# Fitting a minibinder to an Rrf2 family regulator

The starting design is a 74-residue minibinder that meets its target, an Rrf2 family transcriptional regulator from Flavisolibacter, mainly through two helices and the loop between them. All structures and binding outcomes here come from computer prediction, not from experiments.

Target sequence: MLFSKSFGYAVRGVLYITLMQDSKQFVQAEEIAVQLSAPRYFMSKILKNLVKAGVLASSKGKTGGFTVNEKTRSLSLSFLAEITDGTDMFNKCVLRLQDCDVNNPCPVHEQMHGLRQRLQALLSSASINDLLHGDKEHFIKSIATAYKPTDFNDRYANRKSHRATNRITNGKR

Starting design: GVTKEELRDFQRDMGLNDIDMNDPDDVEIVKEYIRETGGPFLQLLEDPEDPDRNIALAITLVDGELEAEIVELQ

Backbone model:
Amino acid sequence: MLFSKSFGYAVRGVLYITLMQDSKQFVQAEEIAVQLSAPRYFMSKILKNLVKAGVLASSKGKTGGFTVNEKTRSLSLSFLAEITDGTDMFNKCVLRLQDCDVNNPCPVHEQMHGLRQRLQALLSSASINDLLHGDKEHFIKSIATAYKPTDFNDRYANRKSHRATNRITNGKR
Amino acid sequence: GVTKEELRDFQRDMGLNDIDMNDPDDVEIVKEYIRETGGPFLQLLEDPEDPDRNIALAITLVDGELEAEIVELQ
């Protein structure tokens, strides 16, 4: 996959918080997680990283909450992608060969480099504000999903059941 | 059991690879993870004397407090 799952949830989370500003200034992580069908811990980590990067602001209150700041709407999608996927994401090798560059090109290096640069240019020219259009209820529905990200225990549930009998827990085997 | 590579891949995919247990916000995220999944939260360890050793810190939640033990991975 070109982008991490975190990128999609970061963009959708920022859009949701931005759209909710008419109703509430601070939106709690639980509400965002429910609306985007994501685990709370997953959304909490994404939102924390967005605050650390200056995309969002948070309340230090007991319940915690997230809001936009004066720059949020003008931030580019490439800025968000760099937060969730790293600054080198547009230069990674699609074939997973060692670091692919002019000195160590994979077979498709030049074609993929050109495509990635066009993608980076596209995401750099698109802001959060550019994604906000249409009526609010319709747009919120379009960013909501019944998607459930795999978590560690769900992915390895059969292994966890076997591990409870003989593996990772309190004892060494 | 779980391999070192499987744990690394899962944590990178879920954005949990940069959890800092000295950061109170990240401690709370680990507690949320354990409450939601049943835990444990596994954090990779490096043994500087044996880099090939596959170990992790297994973190659980007992009476509202985190507890940890070192475990061997596959």

The binder's Met14, Leu16 and Tyr33 gather around the target's Tyr41, while its Glu36 hydrogen-bonds to the backbone of target Arg40 and Tyr41. Binder aspartates 13, 18, 23 and 26 pair with the target's Lys5, Lys45 and Lys48. Nearby, the binder's Val2, Leu7, Phe10 and Leu42 cover target Phe152.

Each mutant is made from, and compared with, the working design, meaning the best so far. All changes are to the binder.

## Helix 2 and the strands

Q: Might D9E/E32M/Y33F be expected to bind the target more poorly?

A: No, it is predicted to bind better, and it becomes the working design. In helix 2, Met32 gives up glutamate's salt bridge to target Arg40 and hydrogen bond to Ser44, but lies against both and against Tyr41. Phe33 keeps touching Tyr41 and also reaches target Tyr156. Position 9, in helix 1, has no lasting contact either way.

As the binder resettles, its Asp13 gains hydrogen bonds to target Lys5 and Ser6, while its Leu7 and Leu42 leave Phe152. A more nonpolar surface around Tyr41 may help, though no single change can take the credit.

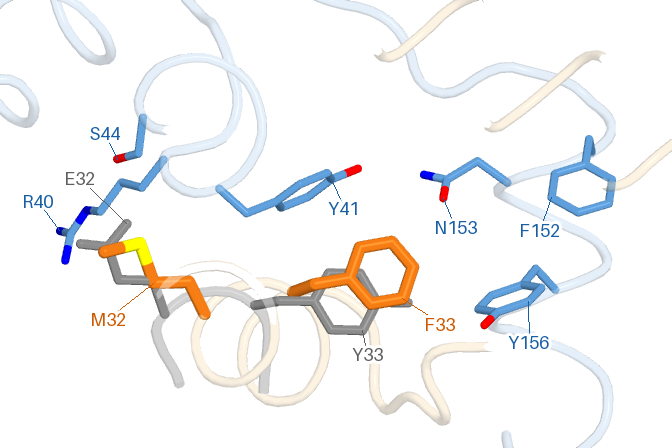
E32M and Y33F near target Arg40, Tyr41, Ser44 and Tyr156, with old side chains gray, new ones orange and target residues blue. Only one of the repeated predictions is pictured each time, with dashes for its possible hydrogen bonds; a bond that most other predictions lack is treated as absent in the text.

Q: Is A58F/V71I predicted to improve, impair or maintain binding?

A: It is predicted to improve binding, and both changes carry forward. Neither strand position had a steady contact before. Now Phe58 rests on target Ser161, and Ile71 grazes His162 and Arg163. The binder's Glu69 also finds target Arg167. The larger side chains plausibly extend the interface along this target loop.

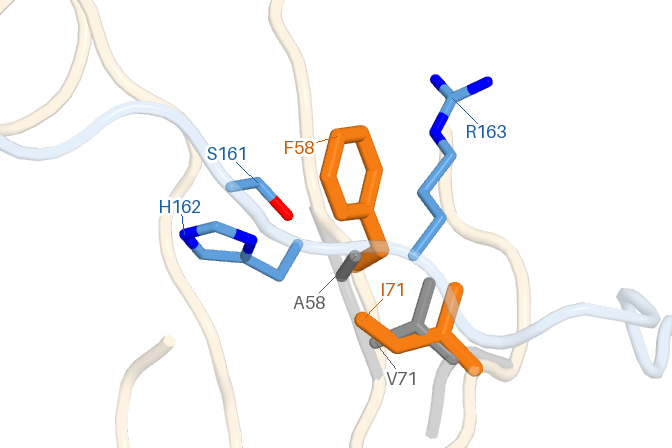
A58F and V71I beside target Ser161, His162 and Arg163, with the old binder overlaid on the new pose.

Q: Is T37N/L45A/R53T a predicted improvement over the working design?

A: No, it is a big step backward. Asn37, in helix 2, only brushes target Tyr41 and Asn153, where threonine brushed Tyr41 and Ala157. Loop positions 45 and 53 make no steady contact before or after, so the changed sites explain little. Elsewhere, the binder's Glu6 loses its salt bridge to target Arg155, and its Leu7 and Phe10 slip off Tyr156.

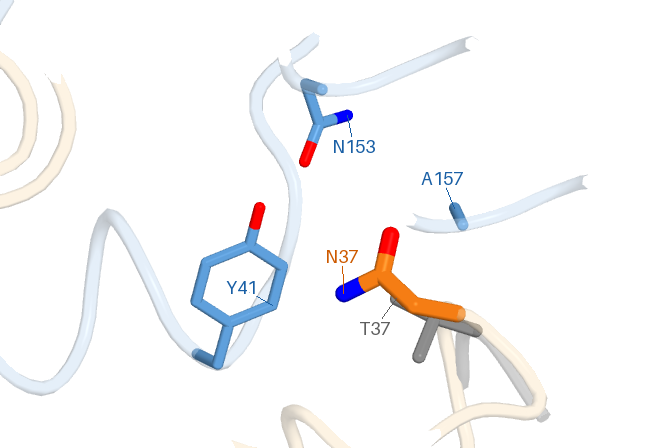
T37N near target Tyr41, Asn153 and Ala157.

Q: What is the modelled verdict on V2I/G39Q/I55M: tighter, looser or the same?

A: About the same, so the working design stays. Near the N-terminus, Ile2 trades faint contacts with target Arg159 and His162 for faint ones with Arg155 and Tyr156. Gln39, in a loop, newly meets target Asn153, and strand position 55 stays out of contact. The binder's Glu69 loses its bridge to Arg167, so small gains and losses may cancel.

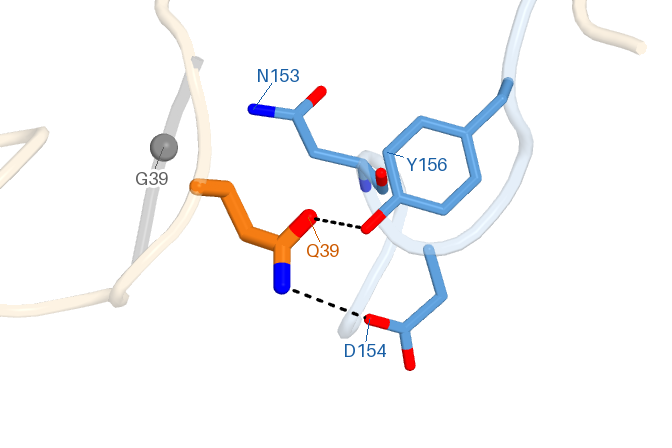
G39Q near target Asn153, Asp154 and Tyr156, with the old binder overlaid on the new pose.

Q: Should I expect E9D/E36Q/I70L to boost binding?

A: No, expect a steep decline. Asp9 keeps the salt bridge that Glu9 has by now formed with target Arg96, and Leu70 loses only a slight touch on Ile168. Gln36 still hydrogen-bonds to the backbone of target Arg40 but no longer to that of Tyr41. A carboxylate can accept bonds from neighbouring backbone NH groups through both oxygens, while an amide has only one, which makes E36Q the likeliest cause.

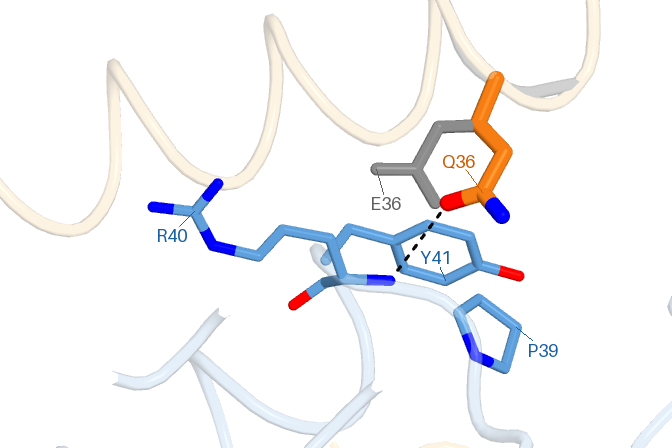
E36Q beside target Pro39, Arg40 and Tyr41, with the old binder overlaid on the new pose.

## The interface rim and the Tyr41 patch

Q: Is predicted binding worse or better with G1K/R53M/E69K?

A: Worse. In strand 3, Glu69 pairs with target Arg163 and Arg167, whereas Lys69 engages neither, as might be expected of like charges. Position 1 merely skims the target before and after, and position 53 stays clear. The bridge from binder Glu6 to target Arg155 also disappears, so the charge reversal may not be the whole story.

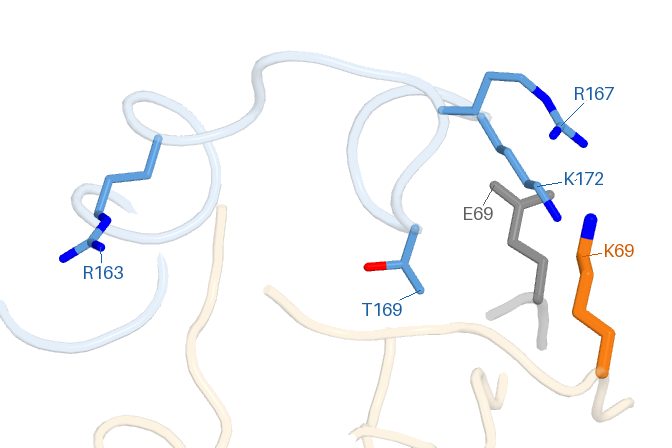
E69K near target Arg163, Arg167, Thr169 and Lys172.

Q: Might L7V/L16H/F58Y be expected to bind more poorly?

A: Yes, much poorer binding is expected, and the model cannot place the mutant reliably. In the working design, Leu7 sits against target Tyr156, Leu16 against Tyr41 and Phe58 against Ser161. Shortening the first and making the others more polar could weaken all these contacts.

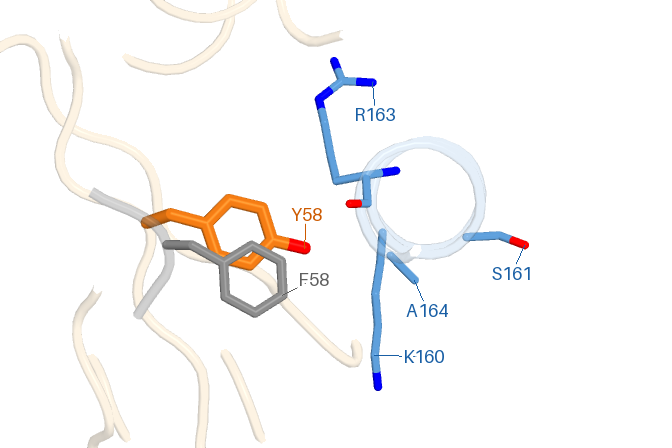
F58Y near target Lys160, Ser161, Arg163 and Ala164.

Q: Is E36K/E69Q/E72L expected to improve, impair or maintain binding?

A: It is expected to impair binding severely, and no trustworthy complex emerges. Lysine at position 36 cannot accept glutamate's hydrogen bonds from the target backbone, and it brings positive charge toward Arg40. Gln69 removes the charge that paired with target Arg163 and Arg167, while Leu72 replaces a glutamate that only skirted His162 and Ala164. Stripping acids probably suits this basic surface poorly.

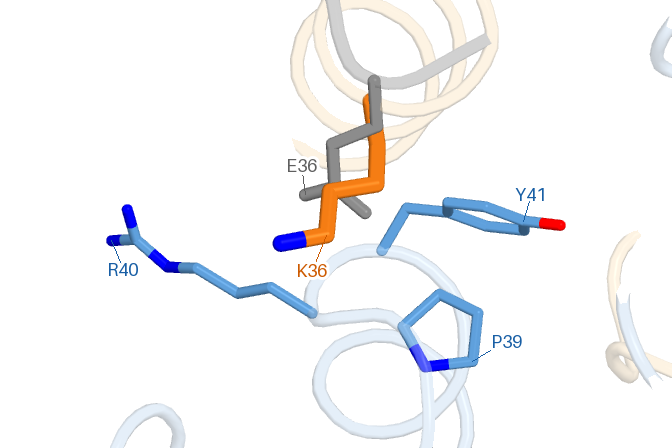
E36K beside target Pro39, Arg40 and Tyr41, with the mutant overlaid on the working design's pose.

Q: Is V2N/L7F/D23Y predicted to improve on the working design?

A: No, it falls far behind, with no dependable binding position. Loop residue Asp23 forms a salt bridge with target Lys48 that tyrosine cannot supply. Phenylalanine may be too bulky where Leu7 meets target Tyr156, while Val2 has only glancing contacts to lose. These effects cannot be separated here.

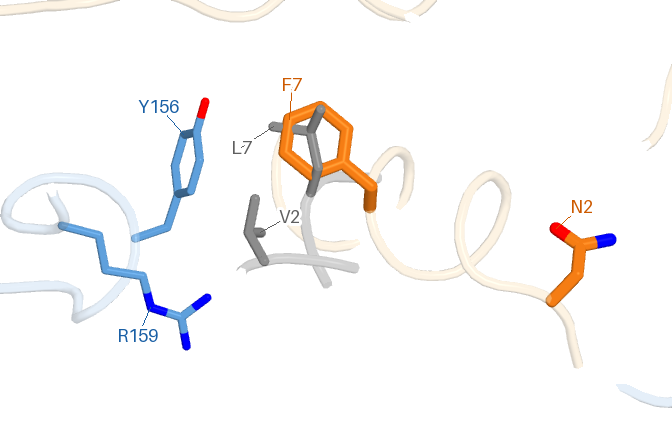
L7F and V2N near target Tyr156 and Arg159, with the mutant overlaid on the working design's pose.

## Helix 1 and its neighbours

Q: Does the model call R12Q/L16D/L42D tighter, looser or the same?

A: Far looser in the prediction, and its placement is uncertain. Removing Arg12 from helix 1 should ease a like-charge encounter with target Lys92. However, loop residue Leu16 and strand residue Leu42 lie against target Tyr41 and Tyr156, respectively. Aspartate is short and costly to bury, making it a poor partner for those rings.

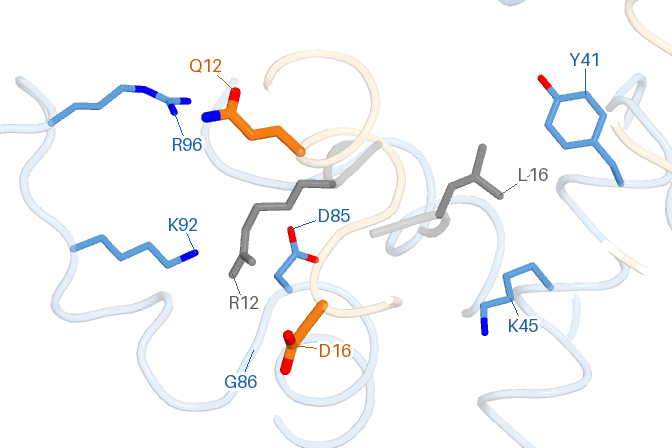
L16D and R12Q with target residues including Tyr41, Lys45, Lys92 and Arg96.

Q: Should I expect a binding boost from L7Q/D13G?

A: No, expect a sharp drop. Gln7 still touches target Tyr156, as leucine did. Gly13 only grazes target Phe42, giving up aspartate's salt bridge to Lys5 and its hydrogen bonds to Lys5 and Ser6. Glycine may also loosen helix 1. The binder's Glu6 parts from target Arg155, and its Asp26 no longer rests against Lys48.

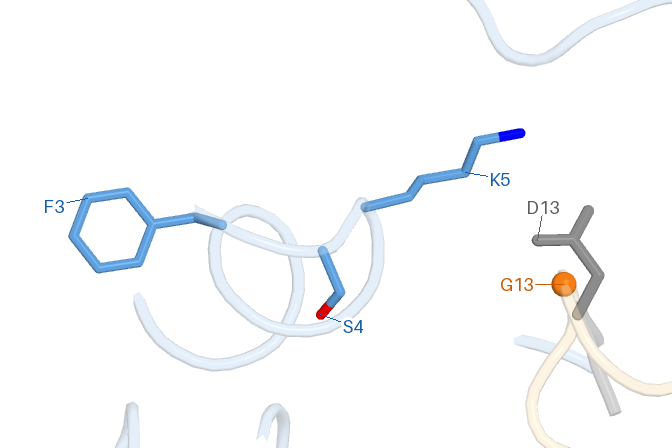
D13G near target Phe3, Ser4 and Lys5.

Q: Is modelled binding worse or better with R12I/L16A/D18G?

A: Much worse, with no convincing docked arrangement. Ile12 removes the positive charge near target Lys92, but Ala16 offers Tyr41 little to lean on, and Gly18 cannot keep aspartate's bridge to target Lys45. Histidine, aspartate and alanine at position 16 all accompany a large drop, which suggests the leucine matters, though it never changes alone.

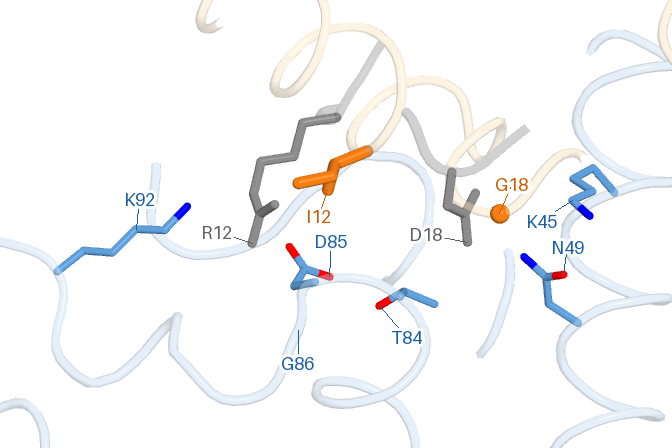
R12I and D18G with target residues including Lys45, Asn49 and Lys92.

Q: Might V2I/M14Q/I59V be expected to weaken binding?

A: No, it is expected to bind better, and it becomes the working design. Met14 lay against target Tyr41, Phe42 and Phe152, whereas Gln14 keeps the Tyr41 contact and adds a hydrogen bond to it. Ile2 now settles on target Tyr156, and strand position 59 stays off the interface. The binder's Asp18 gains a hydrogen bond to target Asn49, while its Asp13 loses those to Lys5 and Ser6.

V2I also appeared in a mutant that made no headway, so Gln14 is a tempting explanation, but it is not isolated.

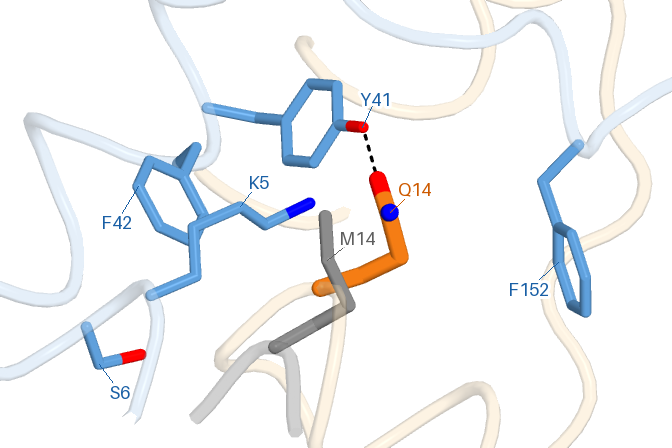
M14Q among target Lys5, Ser6, Tyr41, Phe42 and Phe152.

Q: Is E6D/E69P computed to improve, impair or maintain binding?

A: It is predicted to impair binding greatly, and the binder docks differently. Asp6 loses glutamate's salt bridge to target Arg155, perhaps because it is too short. Glu69 has no steady contact in the current working design, and neither does Pro69, but proline could distort strand 3.

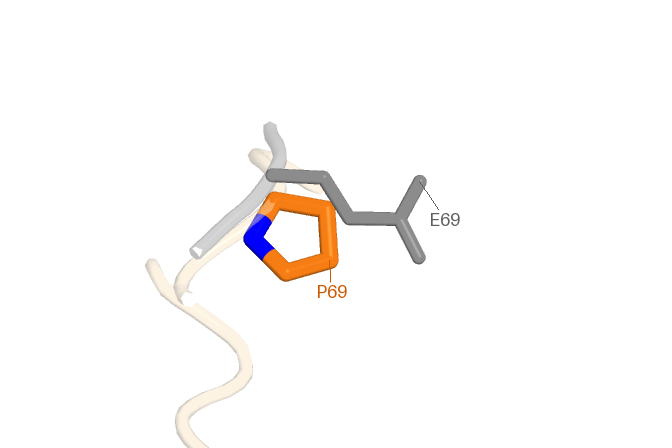
E69P, with the old binder overlaid on the new pose and no target residue close enough to draw.

Q: Does F10H/E36Q come out ahead of the working design in the prediction?

A: No, it is a major step backward, and no reliable complex is found. Histidine puts a smaller, more polar ring where Phe10 meets target Phe152. Gln36 again removes the carboxylate facing the backbone of target Arg40 and Tyr41. Every mutant replacing Glu36 fares badly, although each carries other changes too.

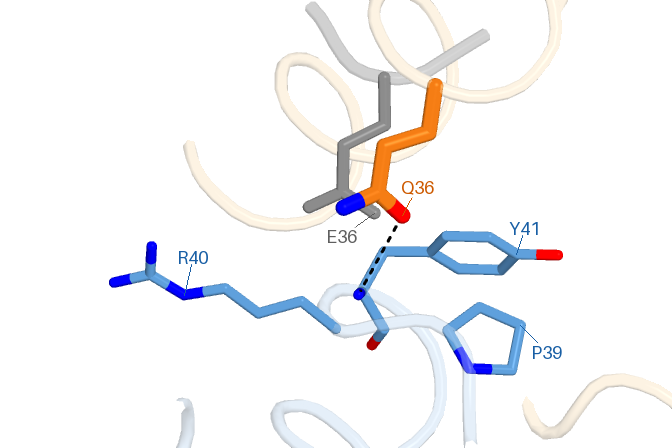
E36Q next to target Pro39, Arg40 and Tyr41.

## What this target wants

The best design combines D9E/E32M/Y33F, A58F/V71I and V2I/M14Q/I59V. It has a confidently modelled interface and is predicted to bind far better than the start.

Final design: GITKEELREFQRDQGLNDIDMNDPDDVEIVKMFIRETGGPFLQLLEDPEDPDRNIALFVTLVDGELEAEIIELQ

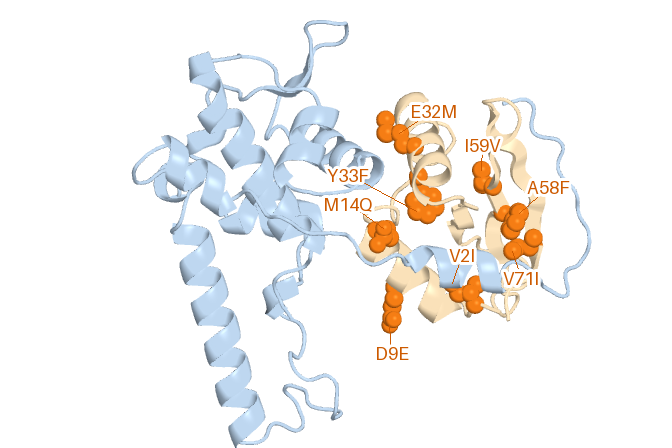
The final complex, with the target pale blue, the binder pale orange and side chains that differ from the start as orange spheres.

The predictions favor surrounding target Tyr41 with nonpolar binder residues (Leu16, Ile29, Met32 and Phe33), alongside a hydrogen bond from Gln14. They also favor glutamate at position 36, facing the backbone of target Arg40 and Tyr41.

Acidic side chains suit the surrounding positive charges: binder Glu6 for target Arg155, Asp13 for Lys5, Asp18 and Asp26 for Lys45, and Asp23 and Asp26 for Lys48. The target's second aromatic patch takes hydrophobic partners, with binder Phe10 on Phe152, and Ile2 and Leu42 on Tyr156. At the edges, binder Thr37 hydrogen-bonds to target Asn153 and Ile71 meets His162.

Because changes were tested in groups, each preference is an inference. Still, the predictions argue against neutralizing or reversing Glu36, removing the lysine-facing aspartates, shortening Glu6, and putting small or polar residues in place of Leu16, Phe10 or Leu42.